User: The target is a plasmid stabilization system protein from the Patescibacteria group.

Target sequence: MKISYIYYHPQFRRSFLNLPRKIQKTAKIKTILFKNNPFTSSLKTHKLSGKLKEHWSFVIGGQYRIIFIFEDNNVIFLDIGTHDIYK

Starting minibinder: MTAEELVEKVKSERPEFANMTDEQSQQLVDLLNAAKGMFGEGEIEKFINYLEEDDDDGDMSPLDALMAAALIALLKEYLEELQ

A model of the two together, with the target as the first chain:
């Protein structure tokens, strides 16, 4: 499955700018892998449950992850951070 | 040269990368092929410069740091091959 385009929610953009610079770099690298194949095994991409059902998450590194949704052949990155973004 | 051949060249020339697992090597192949499809040469050069910038904050995991350093080396080899 190839992603045609990644849209960035304003909350994602704000959260990204507040991350440590090395985490920002890791996120950009992992996004390259994600766009090529969102289910690349190292990303541990999975659907969320509870009040975030219908949302998806993949791992950036350490405790950091990105929450996103699929929209047709596109993706919307909703937020990035530690597991606190699940709240 | 294929992405697989470039990855093996970088691993053979850089002892710090010699012990990468097959899974890590495949991730580098995937990264190079994805970057080639997404970016032109100038954009790759800018991305290398971005990755090489000094950081005052945040610790990257040792594994993520290794992969970033390997990706930088790989992208540089790719640009040199295009000369």
């Amino acid at each position: 499955m190839k992603i045609s385009y990644i849209y960035y929610h304003p909350q994602f953009r704000r959260s990204f700018l507040n991350l440590p610079r090395k985490i920002q770099k890791t996120a950009k690298i992992k996004t390259i892998l994600f766009k090529n194949n969102p289910f690349t095994s190292s990303l541990k991409t999975h659907k969320l449950s509870g009040k975030l059902k219908e949302h998806w998450s993949f791992v950036i590194g350490g405790q950091y992850r990105i929450i996103f949704i699929f929209e047709d052949n596109n993706v919307i990155f909703l937020d990035i951070g530690t597991h606190d973004i699940y709240k | 040269m294929t992405a697989e051949e470039l990855v093996e060249k970088v691993k053979s020339e850089r002892p710090e990368f010699a012990n990468m697992t097959d899974e890590q090597s495949q991730q580098l192949v995937d990264l190079l092929n994805a970057a080639k499809g997404m970016f032109g040469e100038g954009e790759i050069e800018k991305f290398i410069n971005y990755l090489e910038e000094d950081d005052d904050d945040g610790d990257m995991s040792p594994l993520d740091a290794l992969m970033a350093a390997a990706l930088i080396a790989l992208l540089k080899e790719y640009l040199e091959e295009l000369q």

Reply: Every structure and effect on binding described here comes from computation rather than experiment.

User: What does the binder substitution A68Q do?

Reply: Predicted binding is improved, and this mutant becomes the parent. In helix 4, A68 only grazes target I29, while Q68 also brushes target K25. The gain may be indirect: binder Q27 now hydrogen-bonds to target K30 and rests against target S42, and binder M38 reaches target N36.

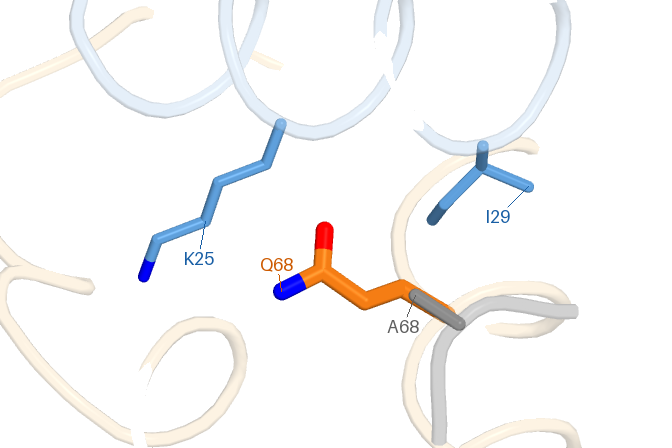
A68Q, with the old side chain gray, the new one orange, and target K25 and I29 blue. Throughout, dashed lines are the polar contacts of just the one model drawn; the text counts only contacts that most of the models share.

User: What about Y78W?

Reply: It reduces predicted binding. Neither ring at this helix 4 position steadily contacts the target, but the contacts just gained by binder Q27 and M38 disappear, suggesting an indirect effect.

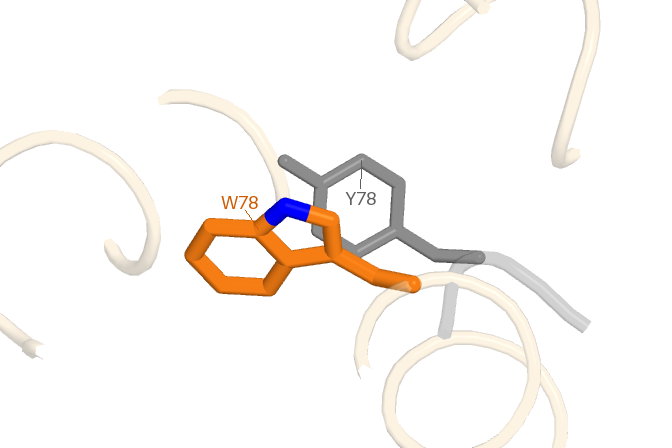
Y78W, with no target residue close enough to draw.

User: How does D55E fare?

Reply: Predicted binding is reduced. Binder loop residue D55 lies against target K22 and forms a salt bridge with target K25. E55 pairs with target R21 instead, and binder Y50 loses its backbone hydrogen bond to K25. The extra methylene seems to carry the charge to a less useful partner.

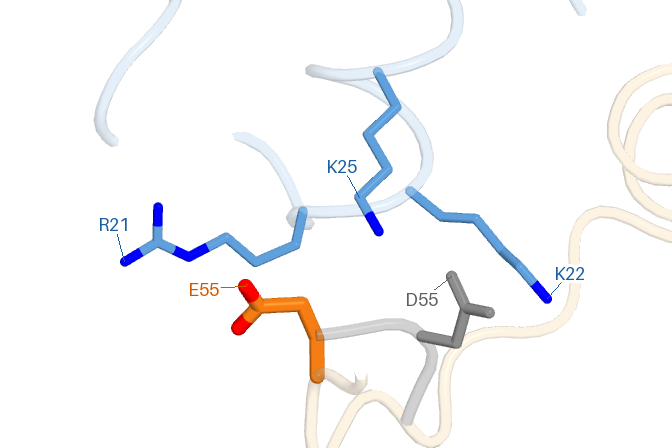
D55E beside target R21, K22 and K25.

User: And Y50Q?

Reply: Predicted binding is greatly reduced. In helix 3, Y50 packs against target K25 and K28, whereas the mutant cannot be placed reliably. An aromatic ring probably covers the lysines' hydrocarbon stems better than glutamine can.

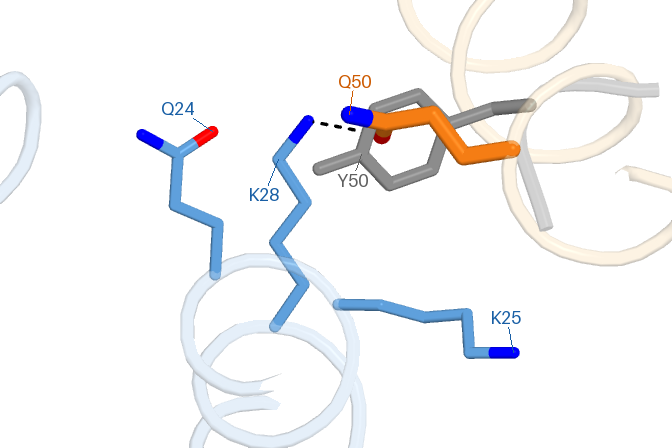
Y50Q with target Q24, K25 and K28.

User: What happens with M38Q?

Reply: This improves predicted binding and is carried forward. Like methionine, Q38 in helix 2 packs against target I32 and K35. It gives up target N36, but its amide adds a hydrogen bond to the I32 backbone. That plausibly outweighs the hydrogen bonds lost by binder Q27 and Y50.

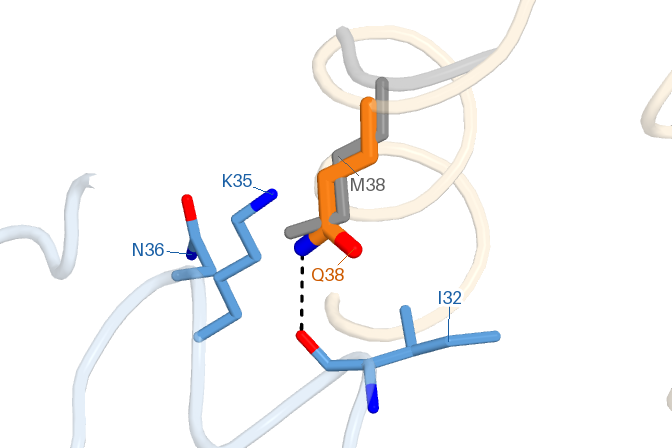
M38Q near target I32, K35 and N36.

User: Does R14Y have an effect?

Reply: Predicted binding is essentially unchanged, so the parent stays. This loop position has no lasting target contact with either side chain.

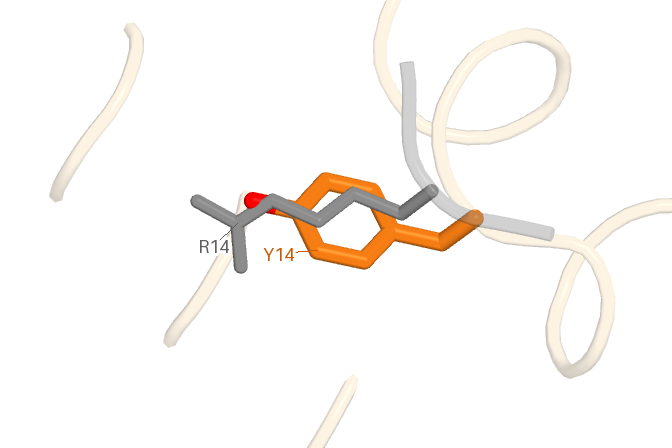
R14Y, with no target residue in range.

User: What about Q27M together with D30S?

Reply: The pair leaves predicted binding about the same and is not kept. Both helix 2 positions only skim target L33, before and after. Position 27 also keeps a faint contact with target S42 while losing one with target K30.

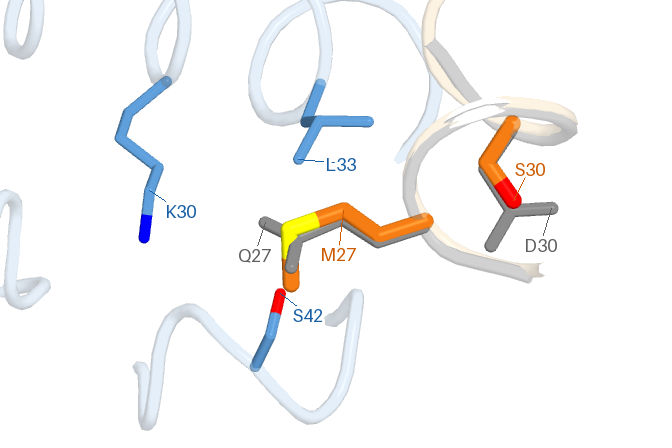
Q27M and D30S with target K30, L33 and S42.

User: And D55L with D57Q?

Reply: Predicted binding is sharply reduced, with no dependable bound arrangement. In the parent's loop, D55 forms the salt bridge to target K25, and D57 hydrogen-bonds to the backbone of target R21 and K22. Removing two acids beside this basic patch is a likely cause, though their separate effects are unknown.

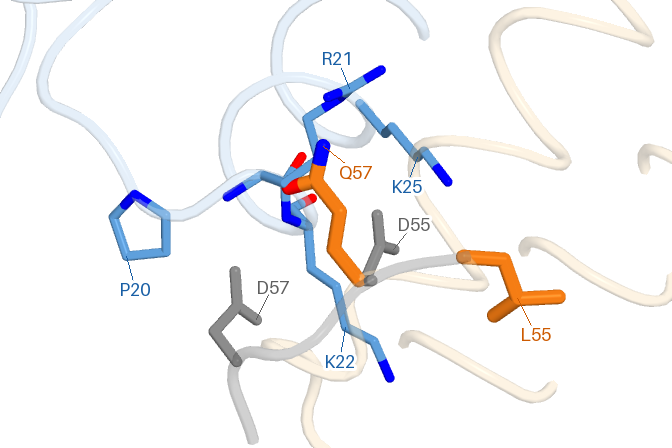
D55L and D57Q overlaid on the parent's pose, with target P20, R21, K22 and K25.

User: What does Q24E do?

Reply: Predicted binding holds level, and the parent is retained. Neither residue at this helix 2 site steadily touches the target, although binder Q27 regains its hydrogen bond to target K30 and binder D57 stops packing against target K22.

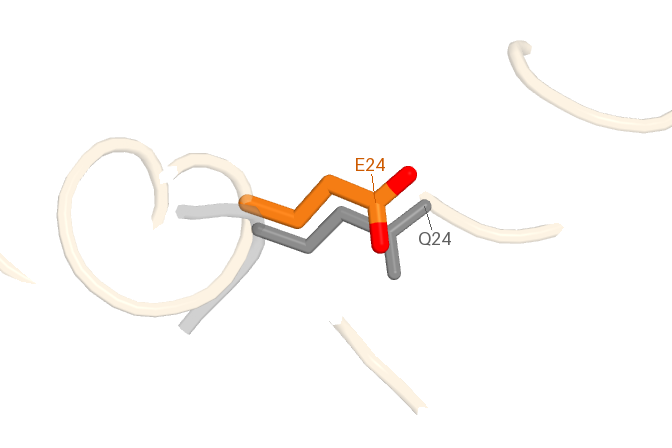
Q24E, with no target residue near enough to show.

User: How about D59E with Q68A?

Reply: Together they leave predicted binding about unchanged, so neither is adopted. Loop position 59 trades packing against target P20 for light contact with target K22 and I23, and position 68 loosens against target I29. Since A68Q helps earlier, D59E might offset its reversal, but this mutant cannot establish that.

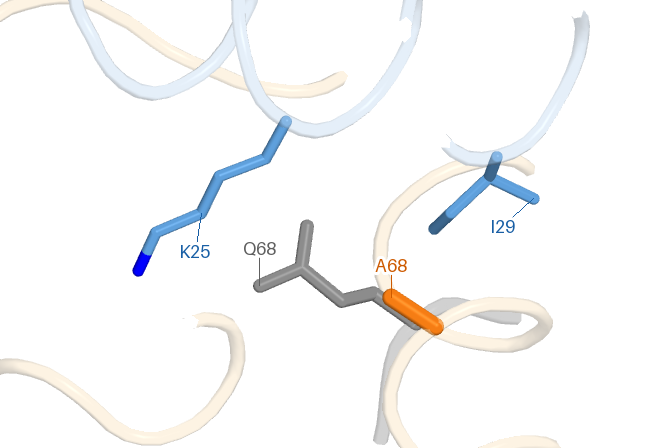
Q68A beside target K25 and I29.

User: What comes of L31A?

Reply: Predicted binding is reduced. From helix 2, L31 spans target I29, I32 and L33, while alanine reaches only L33. The shorter side chain probably leaves this hydrophobic patch poorly covered.

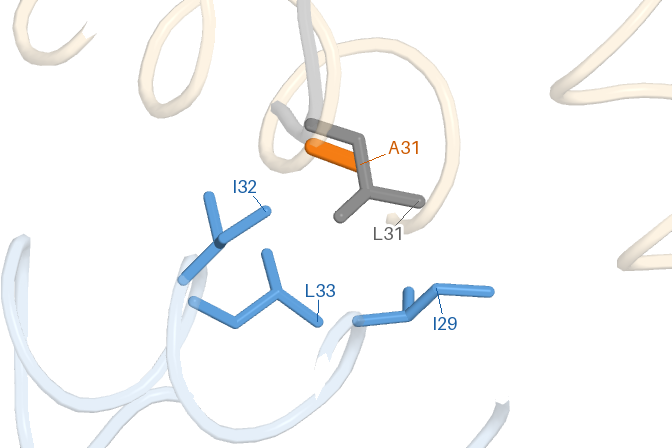
L31A facing target I29, I32 and L33.

User: And F47A with M60F?

Reply: There is a large reduction in predicted binding, and the mutant's placement is uncertain. In the parent, F47 of helix 3 sits against target I29 and I32, and loop residue M60 against target K22. Losing the ring at 47, adding bulk at 60, or both could be responsible.

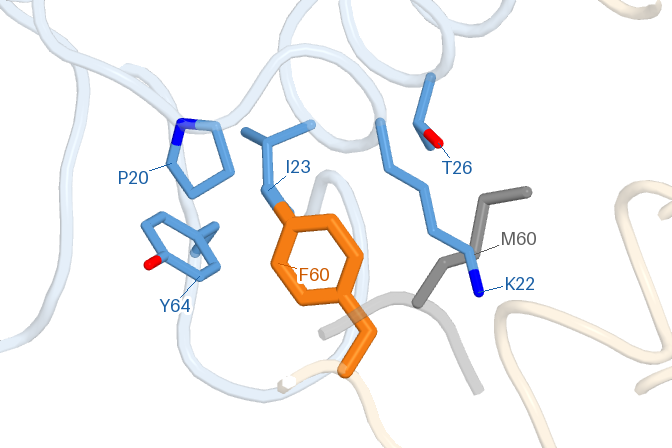
M60F with target P20, K22, I23, T26 and Y64.

User: How does Q27L compare?

Reply: Predicted binding is effectively unchanged, and Q27 stays. Leucine, like glutamine, only grazes target L33 and S42, so added hydrophobicity alone seems to offer little here.

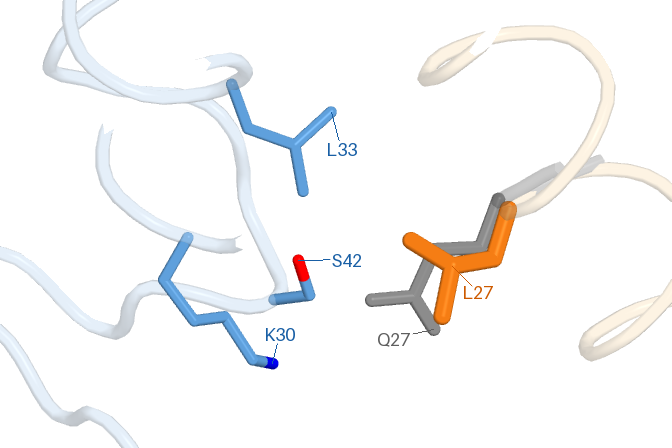
Q27L near target K30, L33 and S42.

User: What about Y50T with M60S?

Reply: Predicted binding is greatly reduced. T50 hardly reaches target K25 and K28, and S60 hardly reaches target K22, all lysines that the larger originals pack against. Binder L31, L51 and D55 also lose contacts, suggesting that the pair loosens the wider interface.

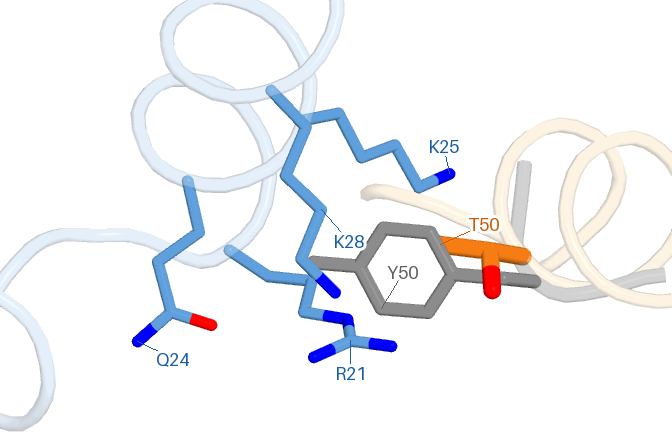
Y50T with target R21, Q24, K25 and K28.

User: And M60P alone?

Reply: It leaves predicted binding about the same and is not carried forward. Proline keeps only a trace of methionine's contact with target K22. That packing thus appears dispensable, which hints that Y50T is the costlier substitution in the previous mutant.

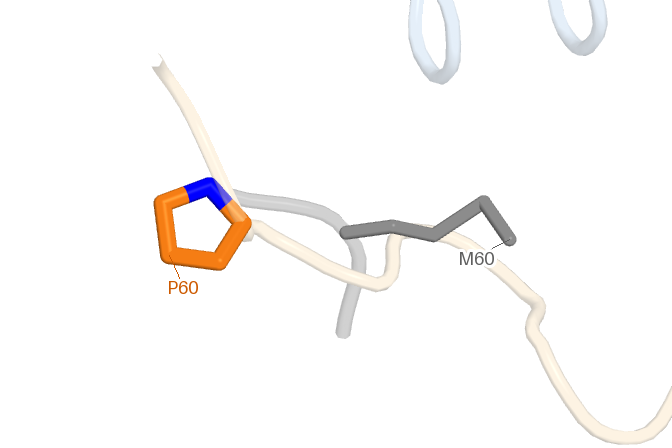
M60P, with the parent overlaid on the new pose and no target residue in range.

User: What do Q38I and L51I do together?

Reply: They strongly reduce predicted binding. I38 still touches target I32 but loses the hydrogen bond to its backbone and the contact with target K35. In helix 3, I51 keeps leucine's contact with target I29 and backbone hydrogen bond to target K25, but no longer packs against K25. Binder L31 also loses target I32. Branching near the backbone may fit poorly at either site.

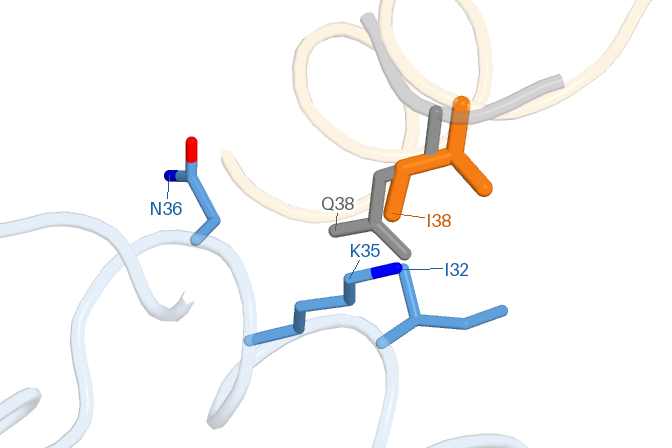
Q38I beside target I32, K35 and N36.

User: How about Q27I with D59E?

Reply: Predicted binding is improved, making this mutant the parent. I27 packs against target S42, which glutamine only brushes. Position 59 leaves target P20 and grazes target I23, while binder D57 shifts its packing from target K22 to R21. Neither substitution is tested alone, so the credit belongs to the pair.

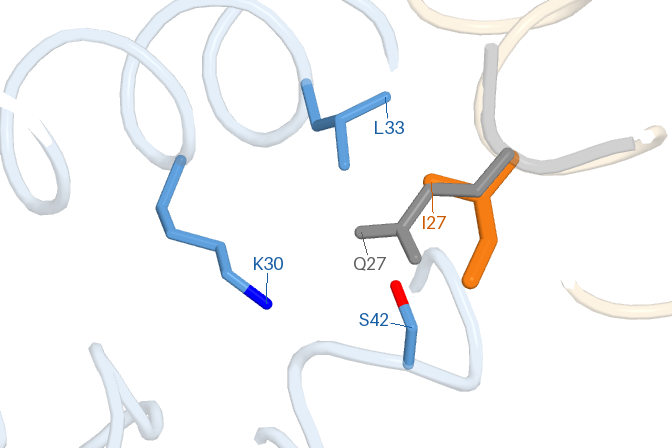
Q27I with target K30, L33 and S42.

User: And A35R with Q38F?

Reply: Predicted binding is severely reduced, and no reliable complex emerges. In the parent's helix 2, A35 lightly touches target I32 and Q38 hydrogen-bonds to that residue's backbone. Phenylalanine cannot make this bond, and arginine may crowd the site or repel target K35.

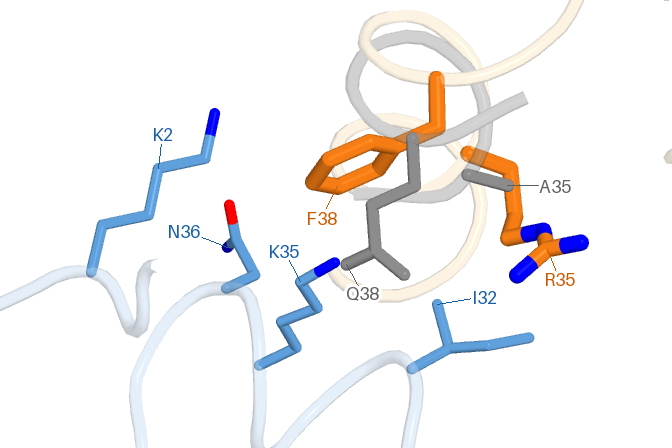
A35R and Q38F with target K2, I32, K35 and N36.

User: Which design is best overall, and what does this target want from a binder?

Reply: The best carries Q27I, M38Q, D59E and A68Q, and its predicted binding is greatly improved over the start, with a confidently modelled interface.

Its sequence: MTAEELVEKVKSERPEFANMTDEQSQILVDLLNAAKGQFGEGEIEKFINYLEEDDDDGEMSPLDALMQAALIALLKEYLEELQ

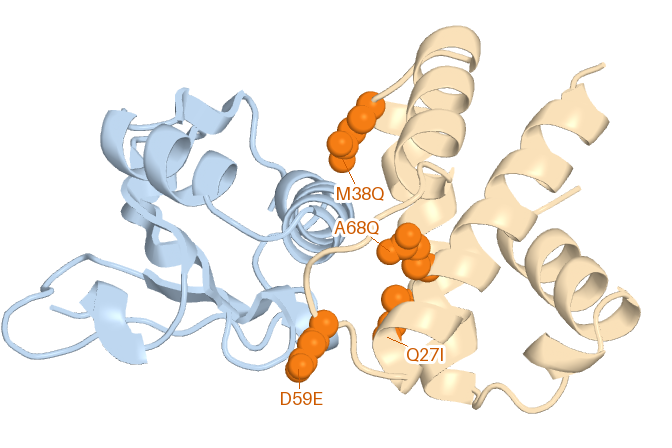
The final complex, with the target pale blue, the binder pale orange and the substituted side chains as orange spheres.

The predictions favor large hydrophobic side chains over target I29, I32 and L33, supplied by binder L31, F39, F47, L51 and L71. At the edge of that patch, they favor a glutamine at binder position 38 that can hydrogen-bond to the target backbone.

Along the target's basic stretch, they favor the ring of binder Y50 against target K25 and K28, together with an acidic loop. There, binder E53 pairs with target R21, the short D55 pairs with target K25, and D57 hydrogen-bonds to the R21 backbone.

Binder positions 14, 24, 27, 30 and 60 appear more tolerant. The predictions argue against shrinking L31 or Y50, lengthening D55, neutralizing D55 and D57 together, or placing tryptophan at 78. Both mutants with a bulky nonpolar replacement for Q38 also fare badly, though each carries a second substitution.